A binder to this site on a Streptomyces integrase faced a mixed chemical problem. The helices offered exposed leucines and aromatic rings, which favor nonpolar partners, but set them among arginines, whose long hydrocarbon stems end in a positive charge. A nanobody of 116 residues had to accommodate both kinds of surface at once. All structures and effects on binding described here were computed, and none was measured.

Target sequence: MRFHPFPDDLVTAQRSWTATYEELAHPHATSTTLLRRRLLRLSVQLHFHPYWAHPRPAAGRAELRQLVREQRASRGRTA

Starting nanobody: QVQLQESGGGLVQAGGSLRLSCVASGRTFSSLTDVWFRQAPGKERKFVAAILDDETEYAESVKGRFTISRDNAKNTVHLQMNSLKPEDTAVYYCHSIGRDNTDSYWGKGTQVTVSS

Modelled complex:
């Protein structure tokens, strides 16, 4: 398991954001109102999470996004 | 770099209206989510409203009185504030979140003062 400084709820929120964004980007996506509302709420949750209140957080938003991308790319290998 | 500039604040009597604008300048920046916050003296910054495409969200204290909108052609976000109350007095900040979910920017704030 790789170490990261992010709280679990922040990683979960980023994972959900990424999945929702990708689902909304599909051609002929359905339920787009629900997906957009979810994306809006997750965007607010992610960007105003208490983790970012620290003046110099150990890792930034780009690192969080990259962590989730790596986890998604490897998820089938751990099943 | 991207700079956000709020405008439209000022002094207004209770029951009045103001329209705030937030314009992005500098590099081209494609916003995904725009948010208005406000902060009264000695208080923490509080959520007011957010917009993503045609979906909006409001703090309960402003529902029915405030309307957030976005003009993508002008890269501008607006906050129409009607039926203003003294408790709406605050510095209002815009915050824009980019489509990559990593770039985000705060404006410098605009003062809104509602007198009774």
């Amino acid at each position: 398991m790789r170490f990261h400084p992010f709280p679990d709820d922040l990683v979960t929120a980023q994972r959900s954001w990424t999945a929702t964004y990708e689902e909304l980007a599909h051609p002929h996506a359905t339920s787009t109102t629900l997906l957009r509302r979810r994306l809006l709420r997750l965007s607010v949750q992610l960007h105003f999470h208490p983790y970012w209140a620290h003046p110099r957080p150990a890792a930034g938003r780009a690192e969080l996004r990259q962590l989730v991308r790596e986890q998604r790319a490897s998820r089938g290998r751990t099943a | 770099q991207v700079q956000l500039q709020e405008s439209g604040g000022g002094l207004v009597q209770a029951g009045g209206s103001l329209r705030l604008s937030c314009v992005a300048s500098g590099r081209t920046f494609s916003s995904l989510t725009d948010v208005w916050f406000r902060q009264a003296p000695g208080k923490e910054r509080k959520f007011v409203a957010a917009i993503l495409d045609d979906e909006t969200e409001y703090a309960e204290s402003v529902k029915g009185r405030f309307t957030i909108s976005r003009d993508n052609a002008k890269n501008t976000v607006h906050l129409q504030m009607n039926s203003l109350k003294p408790e709406d007095t605050a510095v209002y900040y815009c915050h824009s979140i980019g489509r990559d979910n990593t770039d985000s920017y705060w404006g410098k704030g605009t003062q809104v003062t509602v007198s009774s």

Residues were numbered sequentially along each chain, without an antibody numbering scheme. Integrase residues are marked "target" below, and all others belong to the nanobody. In the starting model, CDR2 lay against target R36 to R41, CDR1 and CDR3 flanked target W17, and CDR3 reached target R61 and R65. Framework aromatics rested on target F48. Each candidate was made from, and compared with, the current lead, initially this starting design.

## Candidate 1: V35I + I51L + D53P

V35 in CDR1 rested on target F48. In CDR2, I51 grazed target L40, while D53 lay against target R36 and formed a salt bridge with it. Together the swaps were predicted to be severely damaging, and no reliable binding pose emerged. Proline removed a charge partner and restricted the loop backbone, making it a plausible cause, but its effect could not be separated from the others.

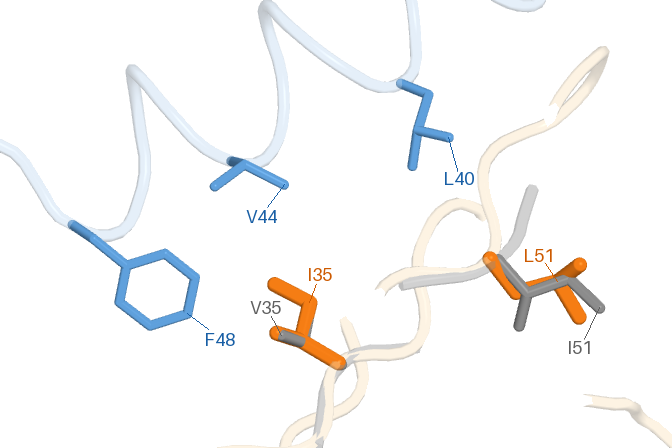
V35I and I51L, laid onto the earlier design's pose near target L40, V44 and F48, with old side chains gray, new ones orange and target residues blue. Only one of the repeated predictions is pictured each time, with dashes for its possible hydrogen bonds; a bond that most other predictions lack is treated as absent in the text.

## Candidate 2: D103E

D103 in CDR3 had no persistent contact with the target. Lengthening it by one methylene was predicted to be advantageous, and this candidate became the current lead. E103 made no persistent contact either, so the interface offered no explanation for the gain.

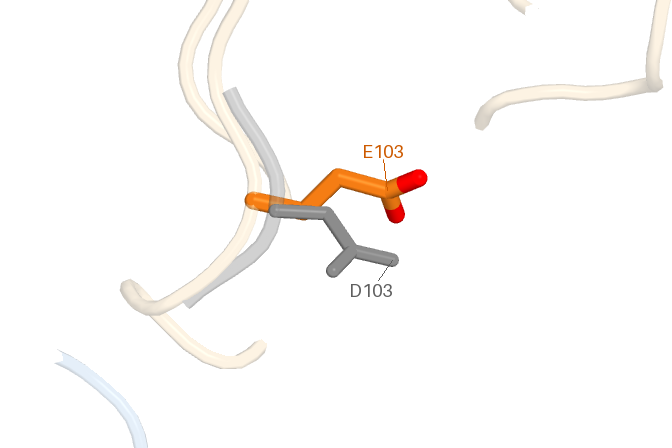
D103E, with no target residue near enough to be drawn.

## Candidate 3: E55V

E55 in CDR2 lay against target R36 and R37, forming a salt bridge with the latter. With valine in its place, the modelled interface improved, and the swap was carried forward. V55 gave up the salt bridge but still touched both arginines. A branched nonpolar group probably suited their hydrocarbon stems, while neighboring acids remained available to pair with the charged tips.

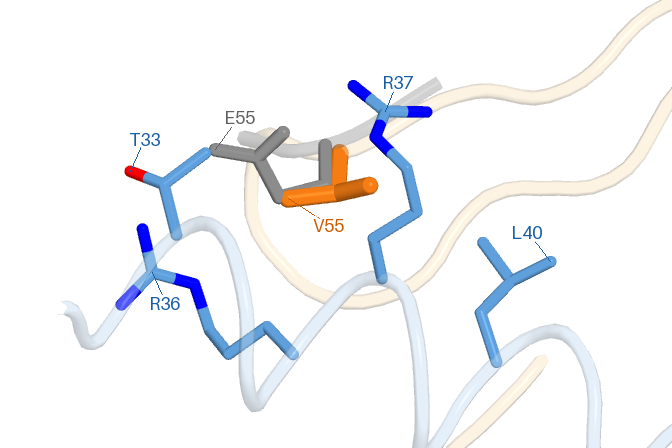
E55V beside target T33, R36, R37 and L40.

## Candidate 4: V55I

This swap added a carbon to the valine resting on target R36 and R37. It was predicted to be tolerated, with no clear gain, so valine stayed. I55 touched target R37 and L40 instead, apparently trading one nonpolar contact for another of similar value.

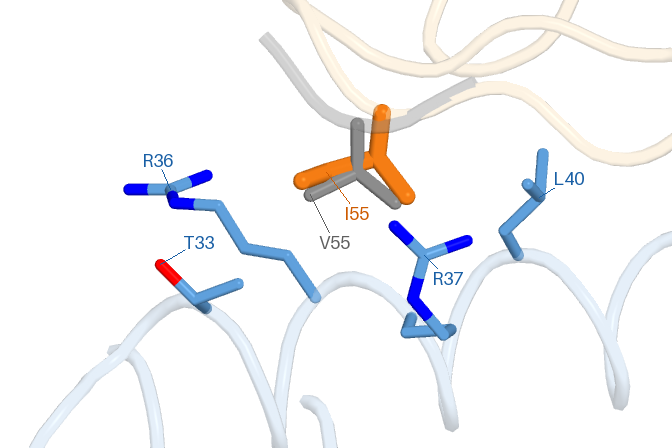
V55I beside target T33, R36, R37 and L40.

## Candidate 5: L52I + V55A + T56L

All of these swaps fell in CDR2. L52 nestled against target R36, L39 and L40, V55 lay on target R36 and R37, and T56 made a backbone hydrogen bond to target R37. The candidate was predicted to bind far worse and could not be placed on the target with confidence. Moving the branch point at 52 while shrinking 55 may have spoiled the loop's fit, although no swap was isolated.

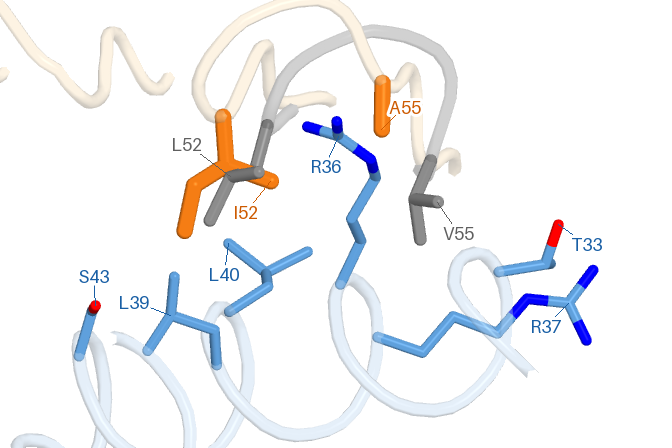
L52I and V55A near target R36, R37, L39 and L40.

## Candidate 6: L52K

Here only the leucine against target R36, L39 and L40 was changed. The modelled interface deteriorated. K52 merely brushed target L40, and the disturbance extended to CDR1, where L32 lost target W17 and L39, and T33 no longer rested on target S43. The nanobody's K63 also came close to the like charge of target R37. Lysine was probably a poor match for a nonpolar patch bordered by arginine.

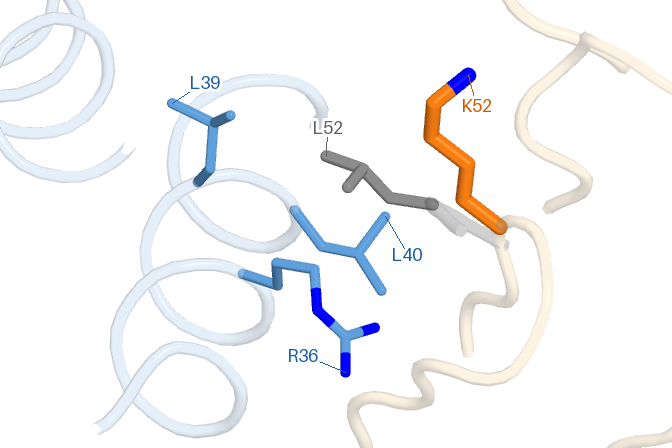
L52K beside target R36, L39 and L40.

## Candidate 7: V55E + D100Y + T102G

V55 lay on target R36 and R37. In CDR3, D100 made a backbone hydrogen bond to target R65, and T102 rested on target R61, A62 and R65. The combination was predicted to be strongly damaging.

The pose shifted. E55 regained its salt bridge to target R37, but Y100 only grazed target Y21, to which G102 made a backbone hydrogen bond. L32 moved from target W17 to Y21, T33 left target S43, and L52 left target L40. New contacts of I97 with target W17 and R45 with target F48 evidently did not compensate. Removing the side chain at 102 may have loosened CDR3, though the other swaps could also have contributed.

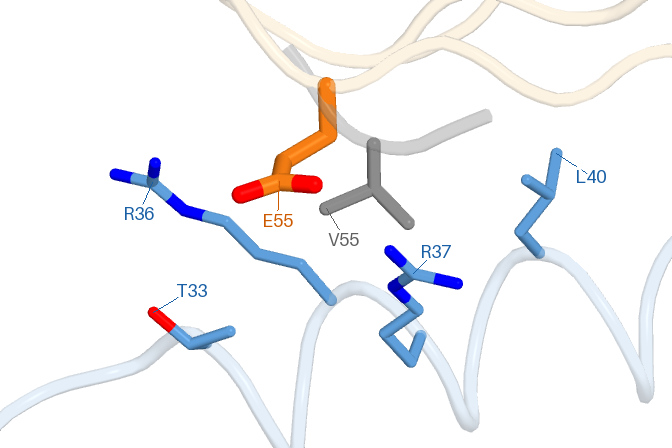
V55E near target T33, R36, R37 and L40.

## Candidate 8: V35W

In the current lead, V35 made only glancing contact with target V44 and F48. The tryptophan variant was predicted to bind worse. W35 reached target S43, V44 and H47, while F47 gained target F48 and V55 gained target L40. However, T33 and I97 no longer rested on target S43, and H95 lost target F48. The bulky ring seemed to make its contacts by displacing those of its neighbors.

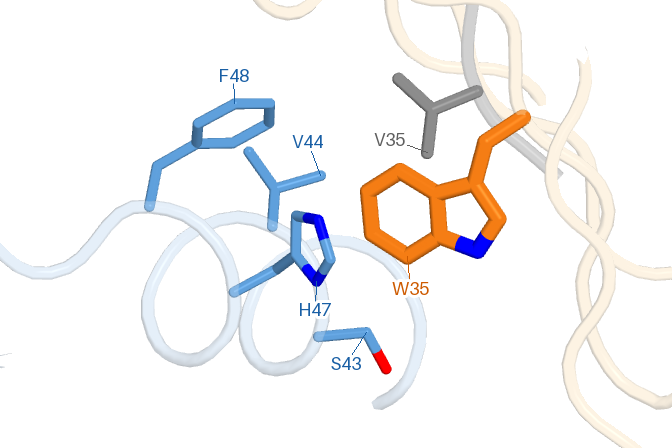
V35W among target S43, V44, H47 and F48.

## Candidate 9: I51S + L52Y + D53A

These consecutive CDR2 swaps replaced I51, which skimmed target L40, L52, which sat against target R36, L39 and L40, and D53, which paired with target R36. The modelled interface deteriorated sharply, leaving no dependable pose. Extra bulk at 52, the missing acid at 53 and a less well supported loop were all possible causes.

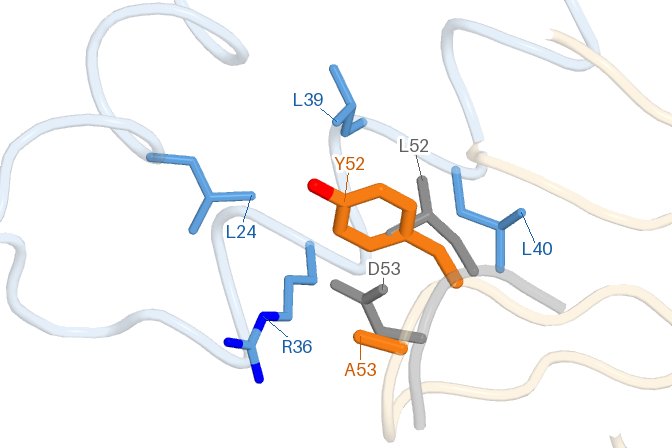
L52Y and D53A near target L24, R36, L39 and L40.

## Candidate 10: D54M + V55E + N101F

D54 formed a salt bridge with target R36, next to V55 on target R36 and R37. N101 in CDR3 hydrogen-bonded to target Q14, lay against target W17 and made a backbone hydrogen bond to target H47. Much worse binding was predicted, with no credible pose. Methionine could not replace the salt bridge, nor phenylalanine a side-chain hydrogen bond, so both loops may have lost polar anchors.

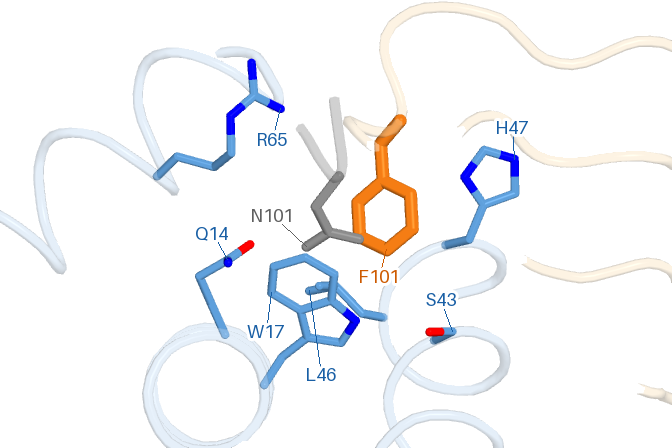
N101F near target Q14, W17, H47 and R65.

## Candidate 11: S30R + T33V + T102V

In CDR1, S30 had no lasting target contact, whereas T33 both touched and hydrogen-bonded to target S43. T102 rested on target R61, A62 and R65. The set was predicted to be advantageous and was adopted as the current lead.

R30 remained without a lasting contact. V33 gave up the hydrogen bond but touched target L40 as well as S43, and V102 kept the partners of the threonine. Valine resembles threonine in shape, with a methyl in place of the hydroxyl, so it may have better matched these largely nonpolar surroundings. The gain could not be assigned to any one swap.

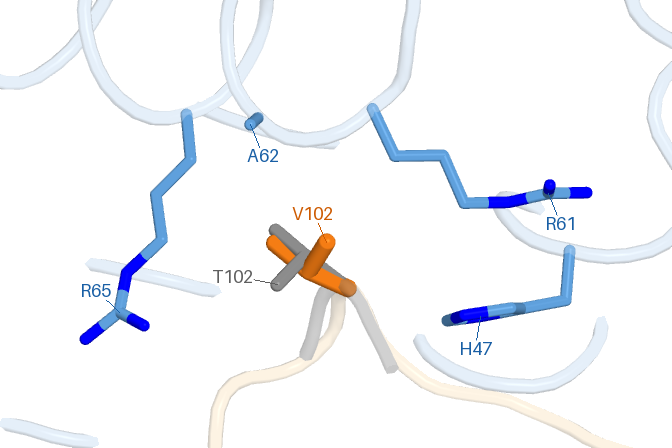
T102V beside target H47, R61, A62 and R65.

## Candidate 12: V33W + V55Q + V102E

The replaced valines lay on target L40 and S43 (V33), target R36 and R37 (V55), and target R61, A62 and R65 (V102). This candidate was predicted to bind far worse, and its placement was unresolved. Tryptophan may have been too large, or the longer polar side chains poor substitutes for compact nonpolar ones. An acid offered to the nearby arginines did not rescue the combination.

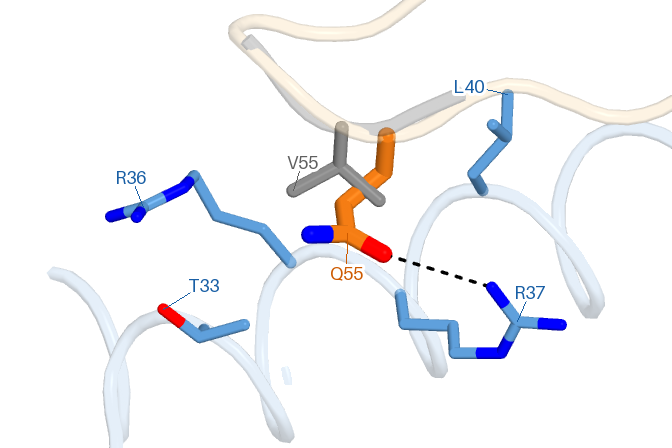
V55Q near target T33, R36, R37 and L40.

## Candidate 13: T56Q

T56 held target R37 through a backbone hydrogen bond. Glutamine was predicted to be tolerated, making little difference, and the current lead was retained. Q56 kept the same bond, which probably depended little on the side chain.

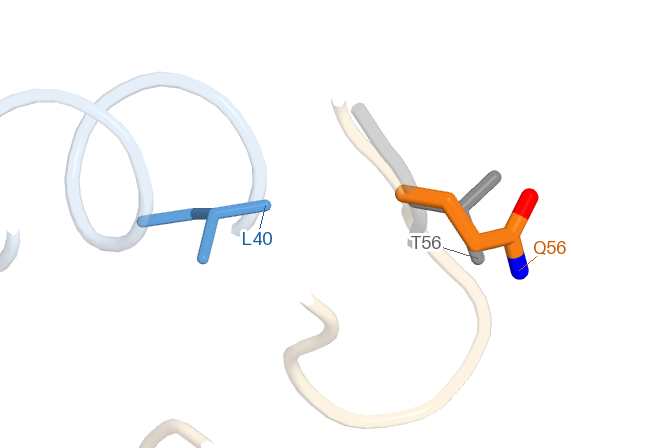
T56Q with target L40.

## Candidate 14: V55E + D100Y + V102T

V55 lay on target R36 and R37, D100 made its backbone hydrogen bond to target R65, and V102 rested on target R61, A62 and R65. The modelled interface deteriorated greatly.

E55 touched both its arginines and restored the salt bridge to target R37. Y100 settled on target Y21 without the bond to target R65, T102 retained only target R65, and N101 lost its hydrogen bond to target Q14. As in candidate 7, tyrosine may have drawn CDR3 out of position, but both candidates also carried V55E and a swap at 102.

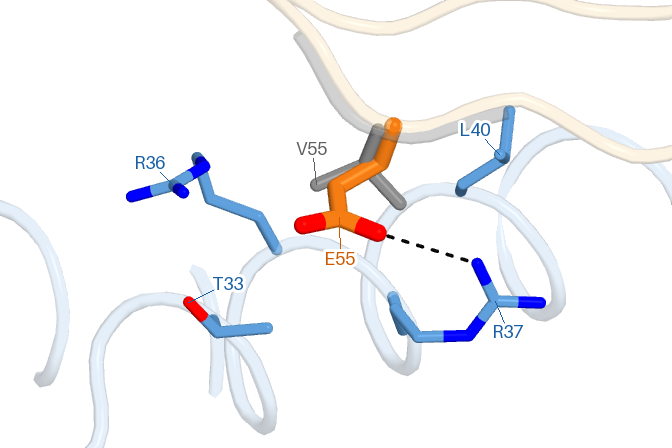
V55E beside target T33, R36, R37 and L40.

## Candidate 15: V35T

A hydroxyl replaced a methyl on the valine that skirted target V44 and F48. Predicted binding was essentially unchanged, and the swap was not kept. T35 touched the same residues just as lightly, suggesting that size mattered more than polarity here.

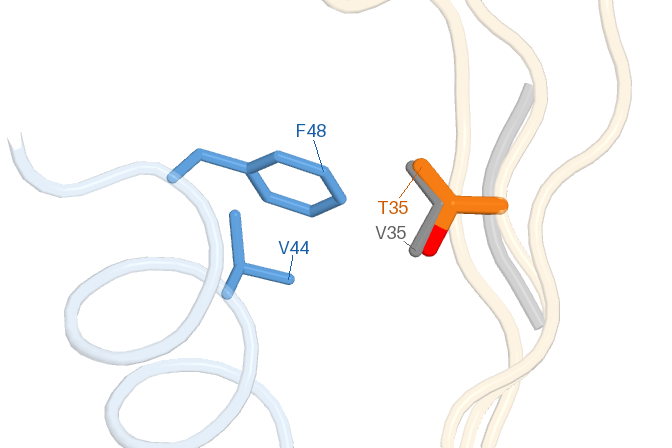
V35T near target V44 and F48.

## Candidate 16: L32P

L32 in CDR1 rested against target W17 and L39. Proline was predicted to be damaging. P32 made no sustained contact, probably because its short ring could not reach this nonpolar patch, and it may also have altered the loop backbone.

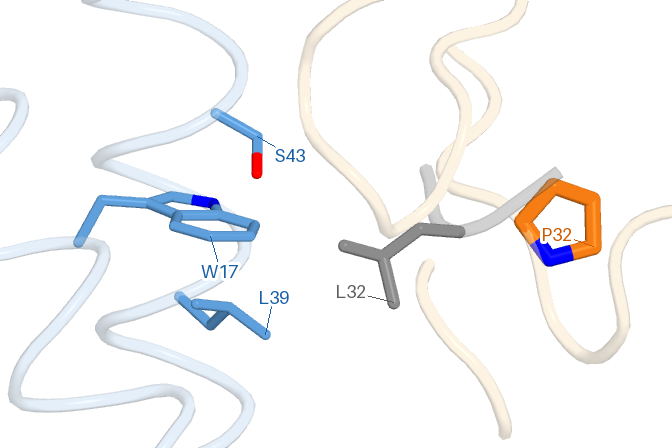
L32P near target W17, L39 and S43.

## The resulting design

Candidate 11 was the best overall, carrying S30R + T33V + E55V + T102V + D103E. It was predicted to bind far better than the starting nanobody, although confidence in its modelled interface was only moderate.

Final nanobody: QVQLQESGGGLVQAGGSLRLSCVASGRTFRSLVDVWFRQAPGKERKFVAAILDDVTEYAESVKGRFTISRDNAKNTVHLQMNSLKPEDTAVYYCHSIGRDNVESYWGKGTQVTVSS

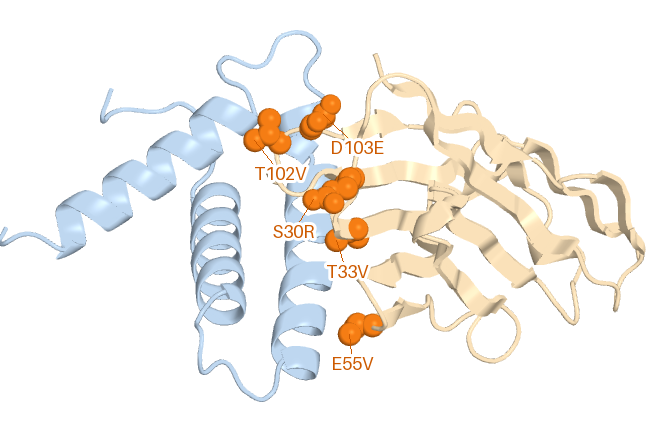
The whole final complex, with the target pale blue, the nanobody pale orange and side chains that differ from the start as orange spheres.

## What the predictions favored

The predictions favored a nonpolar center, with L52 on target R36, L39 and L40, and L32 on target W17 and L39. F37, H95 and W106 covered target F48, and I97 met target S43 and H47, although these positions were never varied. Position 35 suited a small side chain, either valine or threonine.

Around the arginines, the favored arrangement combined charge pairing with nonpolar contact. D53 and D54 paired with target R36, and E57 with target R37 and R41, while position 55 preferred valine or isoleucine to another acid. Valines at 33 and 102 were supported only as part of a combination. CDR3 was further held by the D100 backbone at target R65 and by N101 at target Q14, W17 and H47. Position 56 accepted threonine or glutamine, and the modelled benefit of E103 remained unexplained.

The clearest swaps to avoid were lysine at 52, proline at 32 and tryptophan at 35. Removing the acids at 53 or 54 and placing aromatics at 100 or 101 also warranted caution, though these changes were seen only in combinations that were predicted to be damaging.